# An antibody Fv against the cytochrome c oxidase copper chaperone

The starting design was an antibody Fv modeled against a helix and the adjoining loop of the cytochrome c oxidase copper chaperone from leotiomyceta. All structures here were computed, and every statement about binding is a prediction drawn from them, not a measurement.

Target sequence: MSSSQQKSSVAAESCPAPSIATSEAASKPKPCCVCTQEKSKRDECMLFSNAANPSVDCKSTIDQYRTCMAGFGFKV

Starting design: VH: QVQLQQSGPELVRPGASVKISCKASGYTFTGRAMNWVKQRPGQGLEWIGWIFPLFDSTKYNEKFKGKATLTVDKSSSTAFMQLSSLTSEDSAVYFCATLSGRPSGYWGQGTTVTVSS VL: DIVMTQAAFSNPVTLGTSASISCRSSKSVDPSNIFNGLYWYLQRPGQSPQLLIYRISNRASGVPDRFSGSGSGTDFALRISRVEAEDVGVYYCGQWYGTPLTFGTGTKLELK

Predicted structure:
Amino acid sequence: MSSSQQKSSVAAESCPAPSIATSEAASKPKPCCVCTQEKSKRDECMLFSNAANPSVDCKSTIDQYRTCMAGFGFKV
Amino acid sequence: QVQLQQSGPELVRPGASVKISCKASGYTFTGRAMNWVKQRPGQGLEWIGWIFPLFDSTKYNEKFKGKATLTVDKSSSTAFMQLSSLTSEDSAVYFCATLSGRPSGYWGQGTTVTVSS
Amino acid sequence: DIVMTQAAFSNPVTLGTSASISCRSSKSVDPSNIFNGLYWYLQRPGQSPQLLIYRISNRASGVPDRFSGSGSGTDFALRISRVEAEDVGVYYCGQWYGTPLTFGTGTKLELK
Repeated sequence: MSSSQQKSSVAAESCPAPSIATSEAASKPKPCCVCTQEKSKRDECMLFSNAANPSVDCKSTIDQYRTCMAGFGFKV
Repeated sequence: QVQLQQSGPELVRPGASVKISCKASGYTFTGRAMNWVKQRPGQGLEWIGWIFPLFDSTKYNEKFKGKATLTVDKSSSTAFMQLSSLTSEDSAVYFCATLSGRPSGYWGQGTTVTVSS
Repeated sequence: DIVMTQAAFSNPVTLGTSASISCRSSKSVDPSNIFNGLYWYLQRPGQSPQLLIYRISNRASGVPDRFSGSGSGTDFALRISRVEAEDVGVYYCGQWYGTPLTFGTGTKLELK
């Protein structure tokens, strides 16, 4: 169900950062606003892997992002 | 071997939209990100964004958010870029490319978009 | 955005001699990151760009060993030994250290 991934939030495409190291109250965050470090690591591995099949080479980073997102109720 | 075959040239009016295709063969389509790059006459190369077909996940250059929309059809190994609200600034050659990794560094032949005013 | 700077023209070269093309980044690049990406492309007249070098110094498949890349920090170079006529074109460097991905403005290699 790829289309359920919040692709088109207009002005909300930006993920607000905490202004003073405190996060917002426990409202459900958007998918673009959580697990950003894990997503960056996955994307870097997939982009720069020299392997014939980067998804094998990058499995640990793929799984780390997937696990992090599952903790917020998102399937990736 | 690896080929990225793009759709043919487009002549379009200002304000319209156009959708460019990029059919991949010779490698595992879902194993690599597909990038899109703009080249205007007399100017260099400008990255538009990437899409990971495996994840159906995109990243855009902020300059092109709202202008470009990247999608894929995994069953046909085809990537698409839609450009909306066209202006003369959008007249360019557009490339799909696998810009890094192995197998990587392959570019489509380019698709010329001409926005006539 | 990381700006990549190249001279518009190389010094003209004689066939069979060496050429060097420089690229400078506006931000220092971490050479210890195995995923860092300083890349070199050749666009021959009327053609699409072609990857020559990935991650500073690695030749892409099918690229002759007379092409070599080097550099660190903000200064990078592509060296072509024994230049051949097919090497004529515009050379771009590109960076993948951060988004947006950015390219240099291109350096045209010319023969005497």

Binder residues carry H: or L: for the heavy or light chain, and target residues have no prefix. Numbering is sequential along each chain and follows no antibody scheme.

Aromatic side chains covered the helical surface. H:W50 lay against L47, H:F52 against D43, M46 and L47, and H:F55 against R42, M46 and I62. From the light chain, L:W96 met L47 and F48, L:F35 met E44 and F48, and L:R55 hydrogen-bonded to the F48 backbone. At the target's loop, H:R102 rested on N50 and H:R32 hydrogen-bonded to the A51 backbone.

Each mutant was made from, and compared with, the best design at that point, called the parent sequence.

## CDR-L1 beside E44 and F48

The predicted effect of L:F35E on binding, judged against the parent sequence, was neutral. The phenylalanine had leaned on E44 and F48, whereas the glutamate found no lasting partner. Neighboring L:N36 picked up a contact with F48, which may have made up for the missing ring. The replacement was not kept.

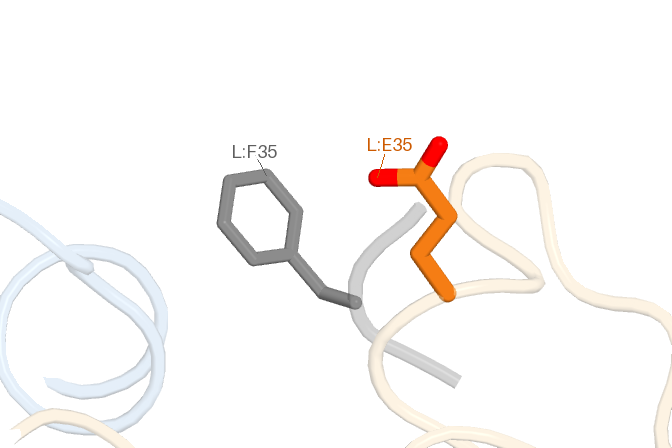
L:F35E, with the old binder laid onto the new pose and no target residue near enough to draw; close-ups show old side chains in gray, new ones in orange and target residues in blue. Only one of the repeated predictions is pictured each time, with dashes for its possible hydrogen bonds; the text goes by what most predictions agree on, which may be fewer bonds.

The L:F35Y mutant honestly looked like a wash in the prediction. Tyrosine kept the contact with F48 but gave up the one with E44. Since an acid and another aromatic both matched phenylalanine, this position seemed to contribute little, and the parent sequence stayed as it was.

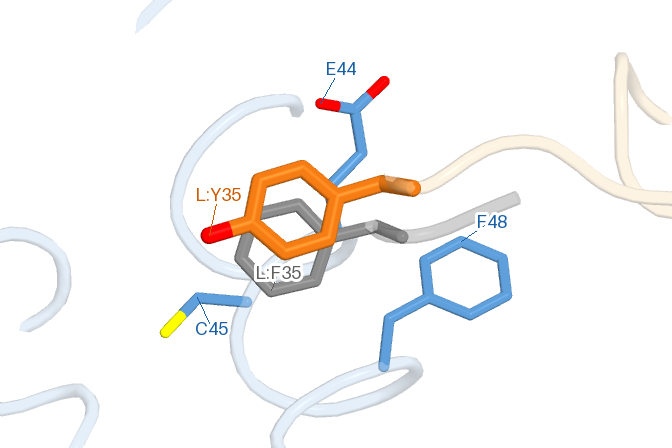
L:F35Y with target residues E44, C45 and F48.

## The heavy-chain face

The computed effect of H:S57R on binding was detrimental. This CDR-H2 serine had only grazed K39 and R42, and the mutant could not be placed reliably on the target. A long, positive side chain beside two basic residues plausibly brought both crowding and repulsion. Serine stayed.

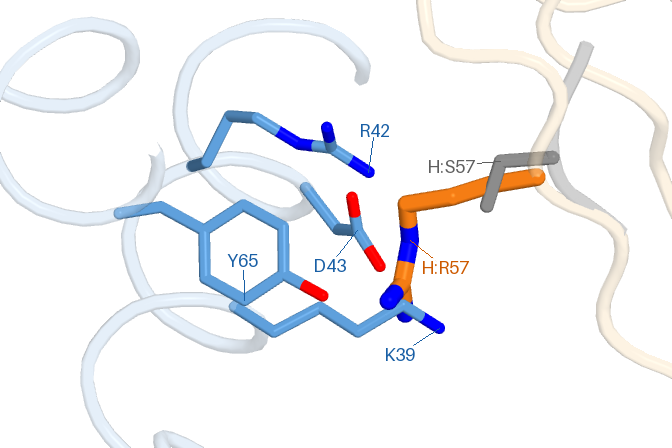
H:S57R laid onto the earlier design's pose, with target residues K39, R42, D43 and Y65.

With H:F55Y, the binder was predicted to hold the target less firmly. The CDR-H2 phenylalanine had nestled among R42, M46 and I62, and the tyrosine version gave no trustworthy complex. Its hydroxyl may have been hard to accommodate against methionine and isoleucine, where a polar group would lose water and gain little in return. The replacement was dropped.

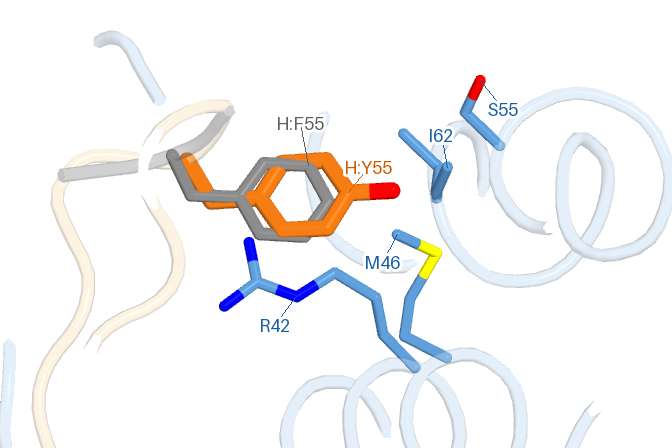
H:F55Y laid onto the earlier design's pose, with target residues R42, M46, S55 and I62.

H:G31V + H:W50S + H:R102S appeared to impair binding in the model. In the parent sequence, H:G31 had brushed M46 and P54, H:W50 had covered L47, and H:R102 had rested on N50. The mutant's placement was uncertain. Trading two large side chains for serines probably removed useful packing, but no single replacement could be blamed, and none was kept.

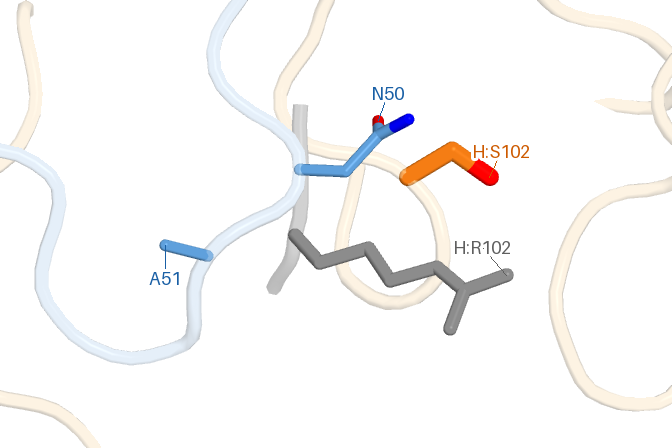
H:R102S laid onto the earlier design's pose, with target residues N50 and A51.

Judged against the parent sequence, the predicted effect of H:G31E on binding was an improvement. Where the CDR-H1 glycine had hardly reached M46 and P54, glutamate lay along N53, P54 and S55 and hydrogen-bonded to both the backbone and the side chain of S55. The target passes from loop into helix here, and a carboxylate suits the free backbone NH groups at the start of a helix, which likely explained the gain. Elsewhere, H:S57 gained a hydrogen bond to K39 and L:N36 met F48. H:G31E was carried forward.

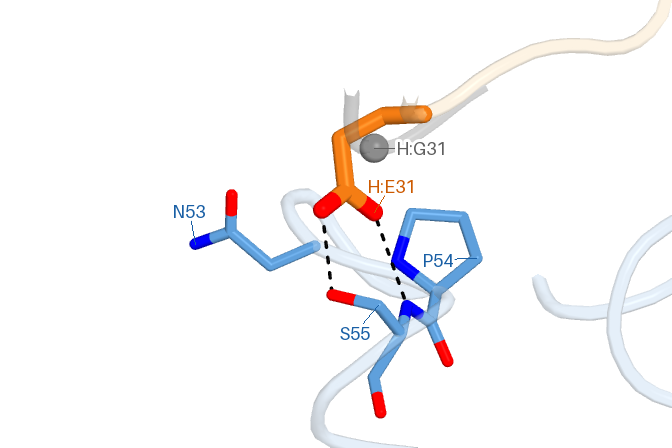
H:G31E with target residues N53, P54 and S55.

## The aromatic contacts and their neighbors

L:F35Y, now on the parent sequence carrying H:E31, looked like a wash for predicted binding. The phenylalanine only skimmed F48 in this background. Tyrosine settled against both E44 and F48, but L:N36 lost its own contact with F48, so the two changes may have canceled out. It was not adopted here.

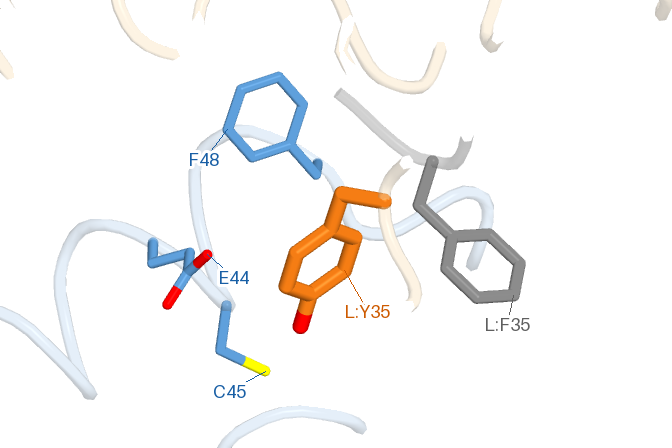
L:F35Y beside target residues E44, C45 and F48.

The modeled effect of H:F55Y on this same parent sequence was strongly detrimental. Phenylalanine had still been seated against R42, M46 and I62, and tyrosine again left the binder without a dependable position. Losses in two backgrounds suggested that this largely nonpolar site had little tolerance for an extra hydroxyl. Phenylalanine stayed.

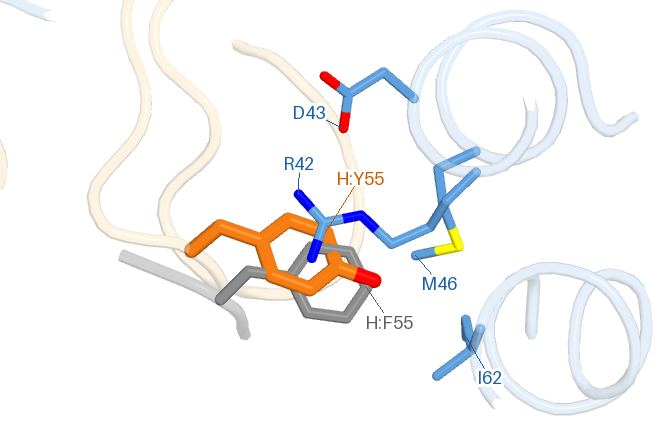
H:F55Y with target residues R42, D43, M46 and I62.

With H:A33T + H:S57V + H:G101T, the binder was expected to hold the target far less firmly. H:A33 had lightly touched L47, H:G101 had lightly touched L47 and N50, and H:S57 had hydrogen-bonded to K39. No reliable complex emerged. Valine cannot make serine's side-chain hydrogen bond, and three beta-branched residues may have crowded places suited to small ones. Their separate effects were unknown, and all were discarded.

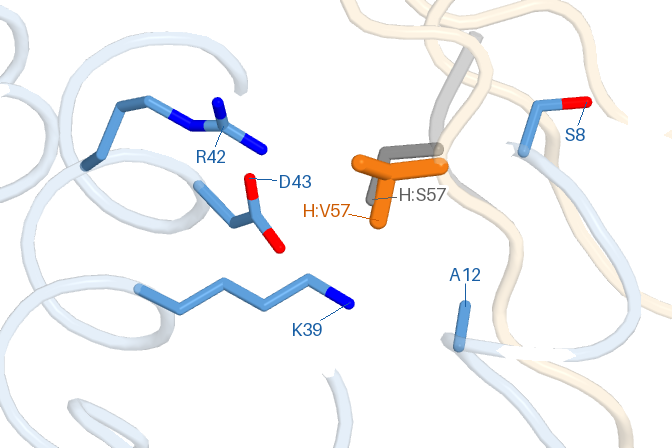
H:S57V laid onto the earlier design's pose, with target residues S8, A12, K39, R42 and D43.

H:E31L + H:F52Y + L:F35I appeared to impair predicted binding severely. H:E31 had been bonded to S55, H:F52 had covered D43, M46 and L47, and L:F35 had just reached F48. The mutant's arrangement was too uncertain to assign contacts. Losing the carboxylate and adding a hydroxyl near M46 and L47 were both plausible costs, though this mutant could not separate them from the light-chain change. The parent sequence stood.

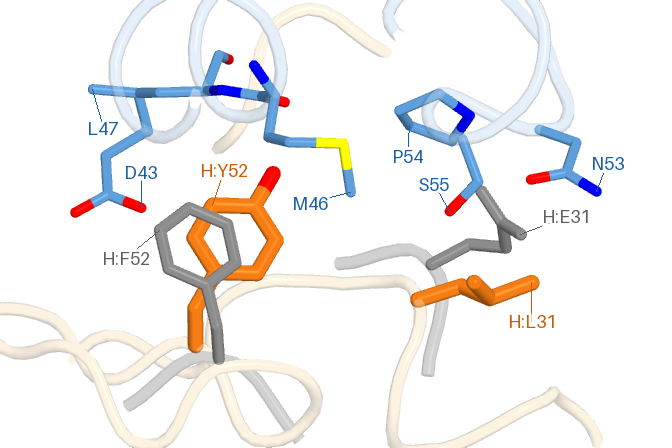
H:E31L + H:F52Y with target residues D43, M46, L47, N53, P54 and S55.

The effect of H:E31P, judged against the parent sequence, was a reduction in predicted binding. Proline kept the contact with P54 but lost N53 and S55, including both hydrogen bonds. This single replacement supported the idea that glutamate's reach and polar bonds mattered more than simply touching P54. Glutamate was retained.

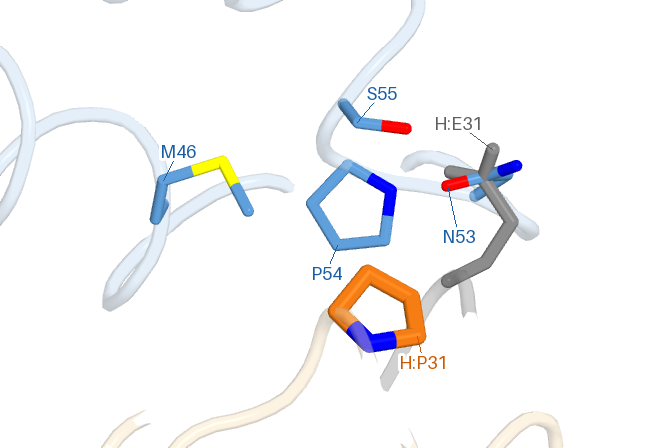
H:E31P with target residues M46, N53, P54 and S55.

## Around M46 and L47

Honestly, the H:L54I mutant looked like an improvement in the model. Leucine and isoleucine both made only glancing contact with M46 and S55, so the local contacts did not explain the result. Nearby H:S57 gained a hydrogen bond to R42, hinting that the beta-branched residue might have adjusted the shape of CDR-H2. H:L54I joined the parent sequence.

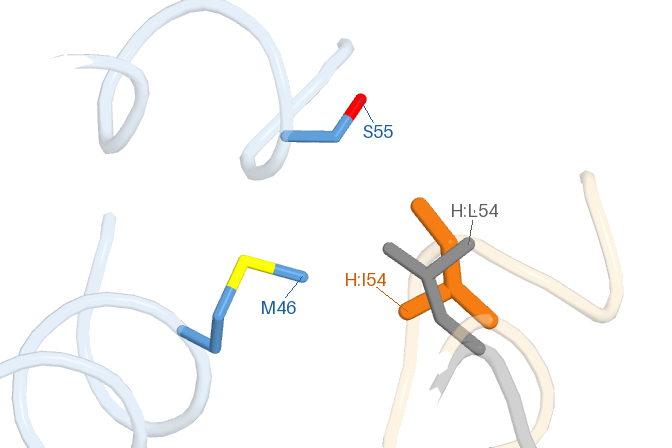
H:L54I with target residues M46 and S55.

The computed effect of H:I54R + L:N33H + L:W96K on binding was highly detrimental. The arginine hydrogen-bonded to S55 but sat close to the like charge of R66. The histidine lost the faint contact that L:N33 had made with E44, and the lysine reached only F48 where tryptophan had covered L47 as well.

The binder also shifted. H:W50 and H:S57 gained contacts with D43, and H:G101 made a backbone-to-backbone hydrogen bond with S49, but H:E31 came away from N53, P54 and the S55 backbone. Repulsion, reduced hydrophobic cover and the displaced glutamate could all have contributed. None of these replacements was kept.

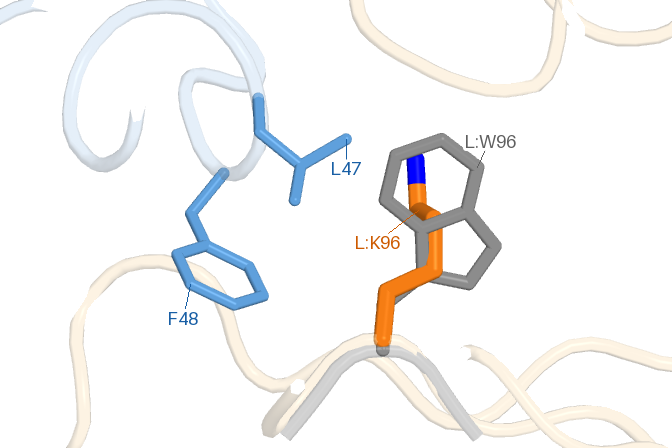
L:W96K, with the old binder laid onto the new pose, beside target residues L47 and F48.

With H:S100G, the binder was predicted to hold the target about as firmly. Serine and glycine at this CDR-H3 position each only brushed L47, although the binder moved on the target. The serine side chain seemed to add little in this background, and the parent sequence was unchanged.

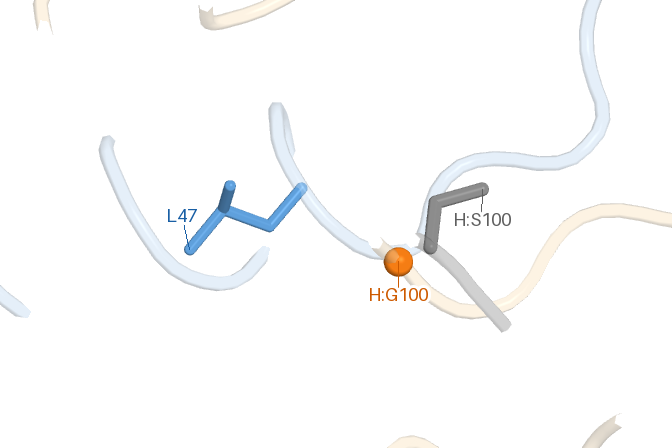
H:S100G with target residue L47.

H:F52I appeared to improve modeled binding. Isoleucine kept the ring's contacts with D43 and M46 but no longer reached L47. Around it, H:S100 gained a hydrogen bond to the L47 backbone, H:S57 exchanged its bond to R42 for one to D43, and H:E31 packed more on S55 while leaving N53. The smaller hydrophobic side chain may have let the surrounding loops settle more favorably against the helix. H:F52I was carried forward.

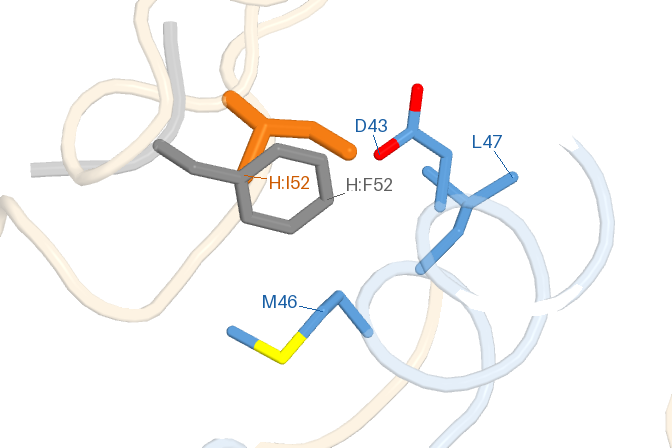
H:F52I with target residues D43, M46 and L47.

## The light-chain loops and CDR-H3

Against the parent sequence, the predicted effect of L:F35Y + L:G98S + L:P100V on binding was an improvement. Tyrosine added E44 to the existing F48 contact. In CDR-L3, where glycine had made no stable contact, L:S98 hydrogen-bonded to S40 and E44 and lay against E44. Neither L:P100 nor its valine replacement engaged the target steadily.

The binder shifted, bringing H:E31 back to N53, H:W50 onto D43 and H:S57 into a hydrogen bond with K39, while H:S100 lost a contact with F48. The new serine bonds were conspicuous, but removing a glycine and a proline could also have reshaped CDR-L3. The gain belonged to the set, and all three replacements were kept.

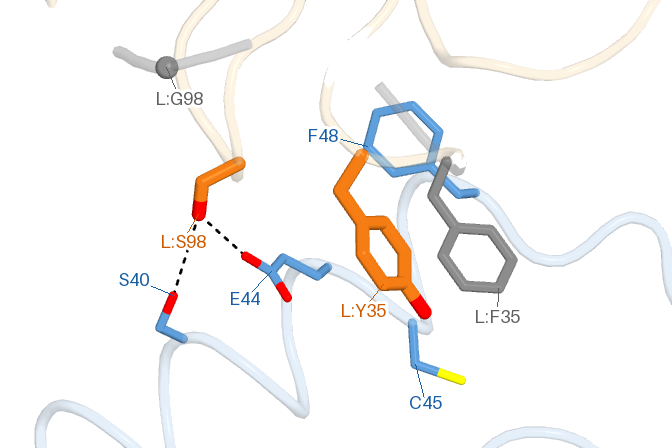
L:F35Y + L:G98S, with the old binder laid onto the new pose, beside target residues S40, E44, C45 and F48.

The L:S98K mutant looked like a wash in the prediction. Lysine lost the hydrogen bonds to S40 and E44 and only grazed E44 and F48. Either those bonds were worth less than they seemed, or a positive charge near E44 offset their loss. Serine stayed.

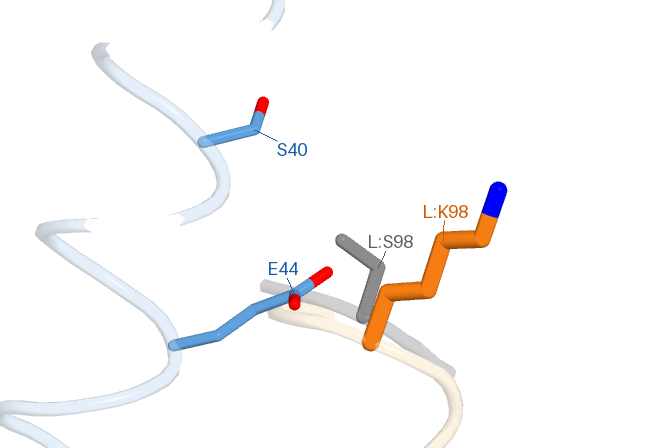
L:S98K with target residues S40 and E44.

The modeled effect of H:S100Q + H:G101Y + L:I34L on binding was neutral. Glutamine still lay against L47 but lacked serine's bond to its backbone. Tyrosine skimmed N50 where glycine had skimmed L47 and F48, and leucine touched F48 as lightly as isoleucine had. H:R102 also lost its bond to the S49 backbone, and L:W96 its contact with L47. The contacts did not explain why these losses cost so little, and the parent sequence was retained.

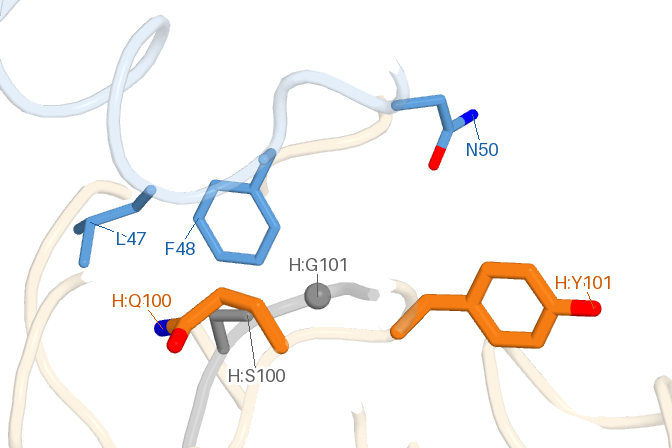
H:S100Q + H:G101Y with target residues L47, F48 and N50.

## The interface as a whole

The best design overall carried H:G31E + H:F52I + H:L54I + L:F35Y + L:G98S + L:P100V. It was predicted to bind far better than the starting design, and its interface was modeled with confidence.

Final design: VH: QVQLQQSGPELVRPGASVKISCKASGYTFTERAMNWVKQRPGQGLEWIGWIIPIFDSTKYNEKFKGKATLTVDKSSSTAFMQLSSLTSEDSAVYFCATLSGRPSGYWGQGTTVTVSS VL: DIVMTQAAFSNPVTLGTSASISCRSSKSVDPSNIYNGLYWYLQRPGQSPQLLIYRISNRASGVPDRFSGSGSGTDFALRISRVEAEDVGVYYCGQWYSTVLTFGTGTKLELK

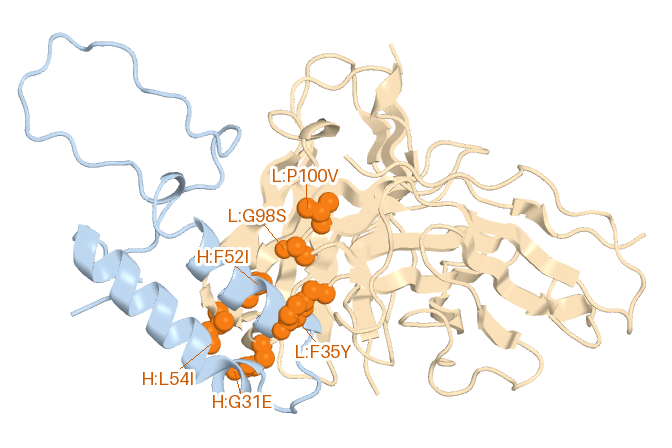
The whole final complex, with the target in pale blue, the binder in pale orange and side chains that differ from the start as orange spheres.

The predictions favored a hydrophobic center over M46, L47 and F48. H:F55 sat against R42, M46 and I62, H:W50 covered D43 and L47, and L:W96 covered L47 and F48. Both tryptophans were replaced only within losing combinations, so their individual worth remained an inference. Larger was not always better: H:I52 outperformed phenylalanine. H:I54 was also preferred to leucine despite making little direct contact.

Around that center, the predictions favored hydrogen-bonding side chains of suitable length. The clearest were glutamate at H:31, reaching S55, and a small serine at H:57, which in the final design bonded to K39, R42 and D43. H:S100 and H:R102 bonded to the backbone of L47 and S49, respectively, though a mutant lacking both bonds fared about as well. On the light chain, L:T99 lay against D43, E44 and L47, and L:Y35, L:S98 and L:V100 were favored as a group, while single replacements at L:35 and L:98 made little difference.

The predictions argued most directly against tyrosine at H:55, arginine at H:57 beside the target's basic residues, and proline at H:31. Less certainly, because the evidence came from combinations, they disfavored a positive charge near R66, beta-branched residues at H:33, H:57 and H:101 together, and polar replacements for the tryptophans covering L47.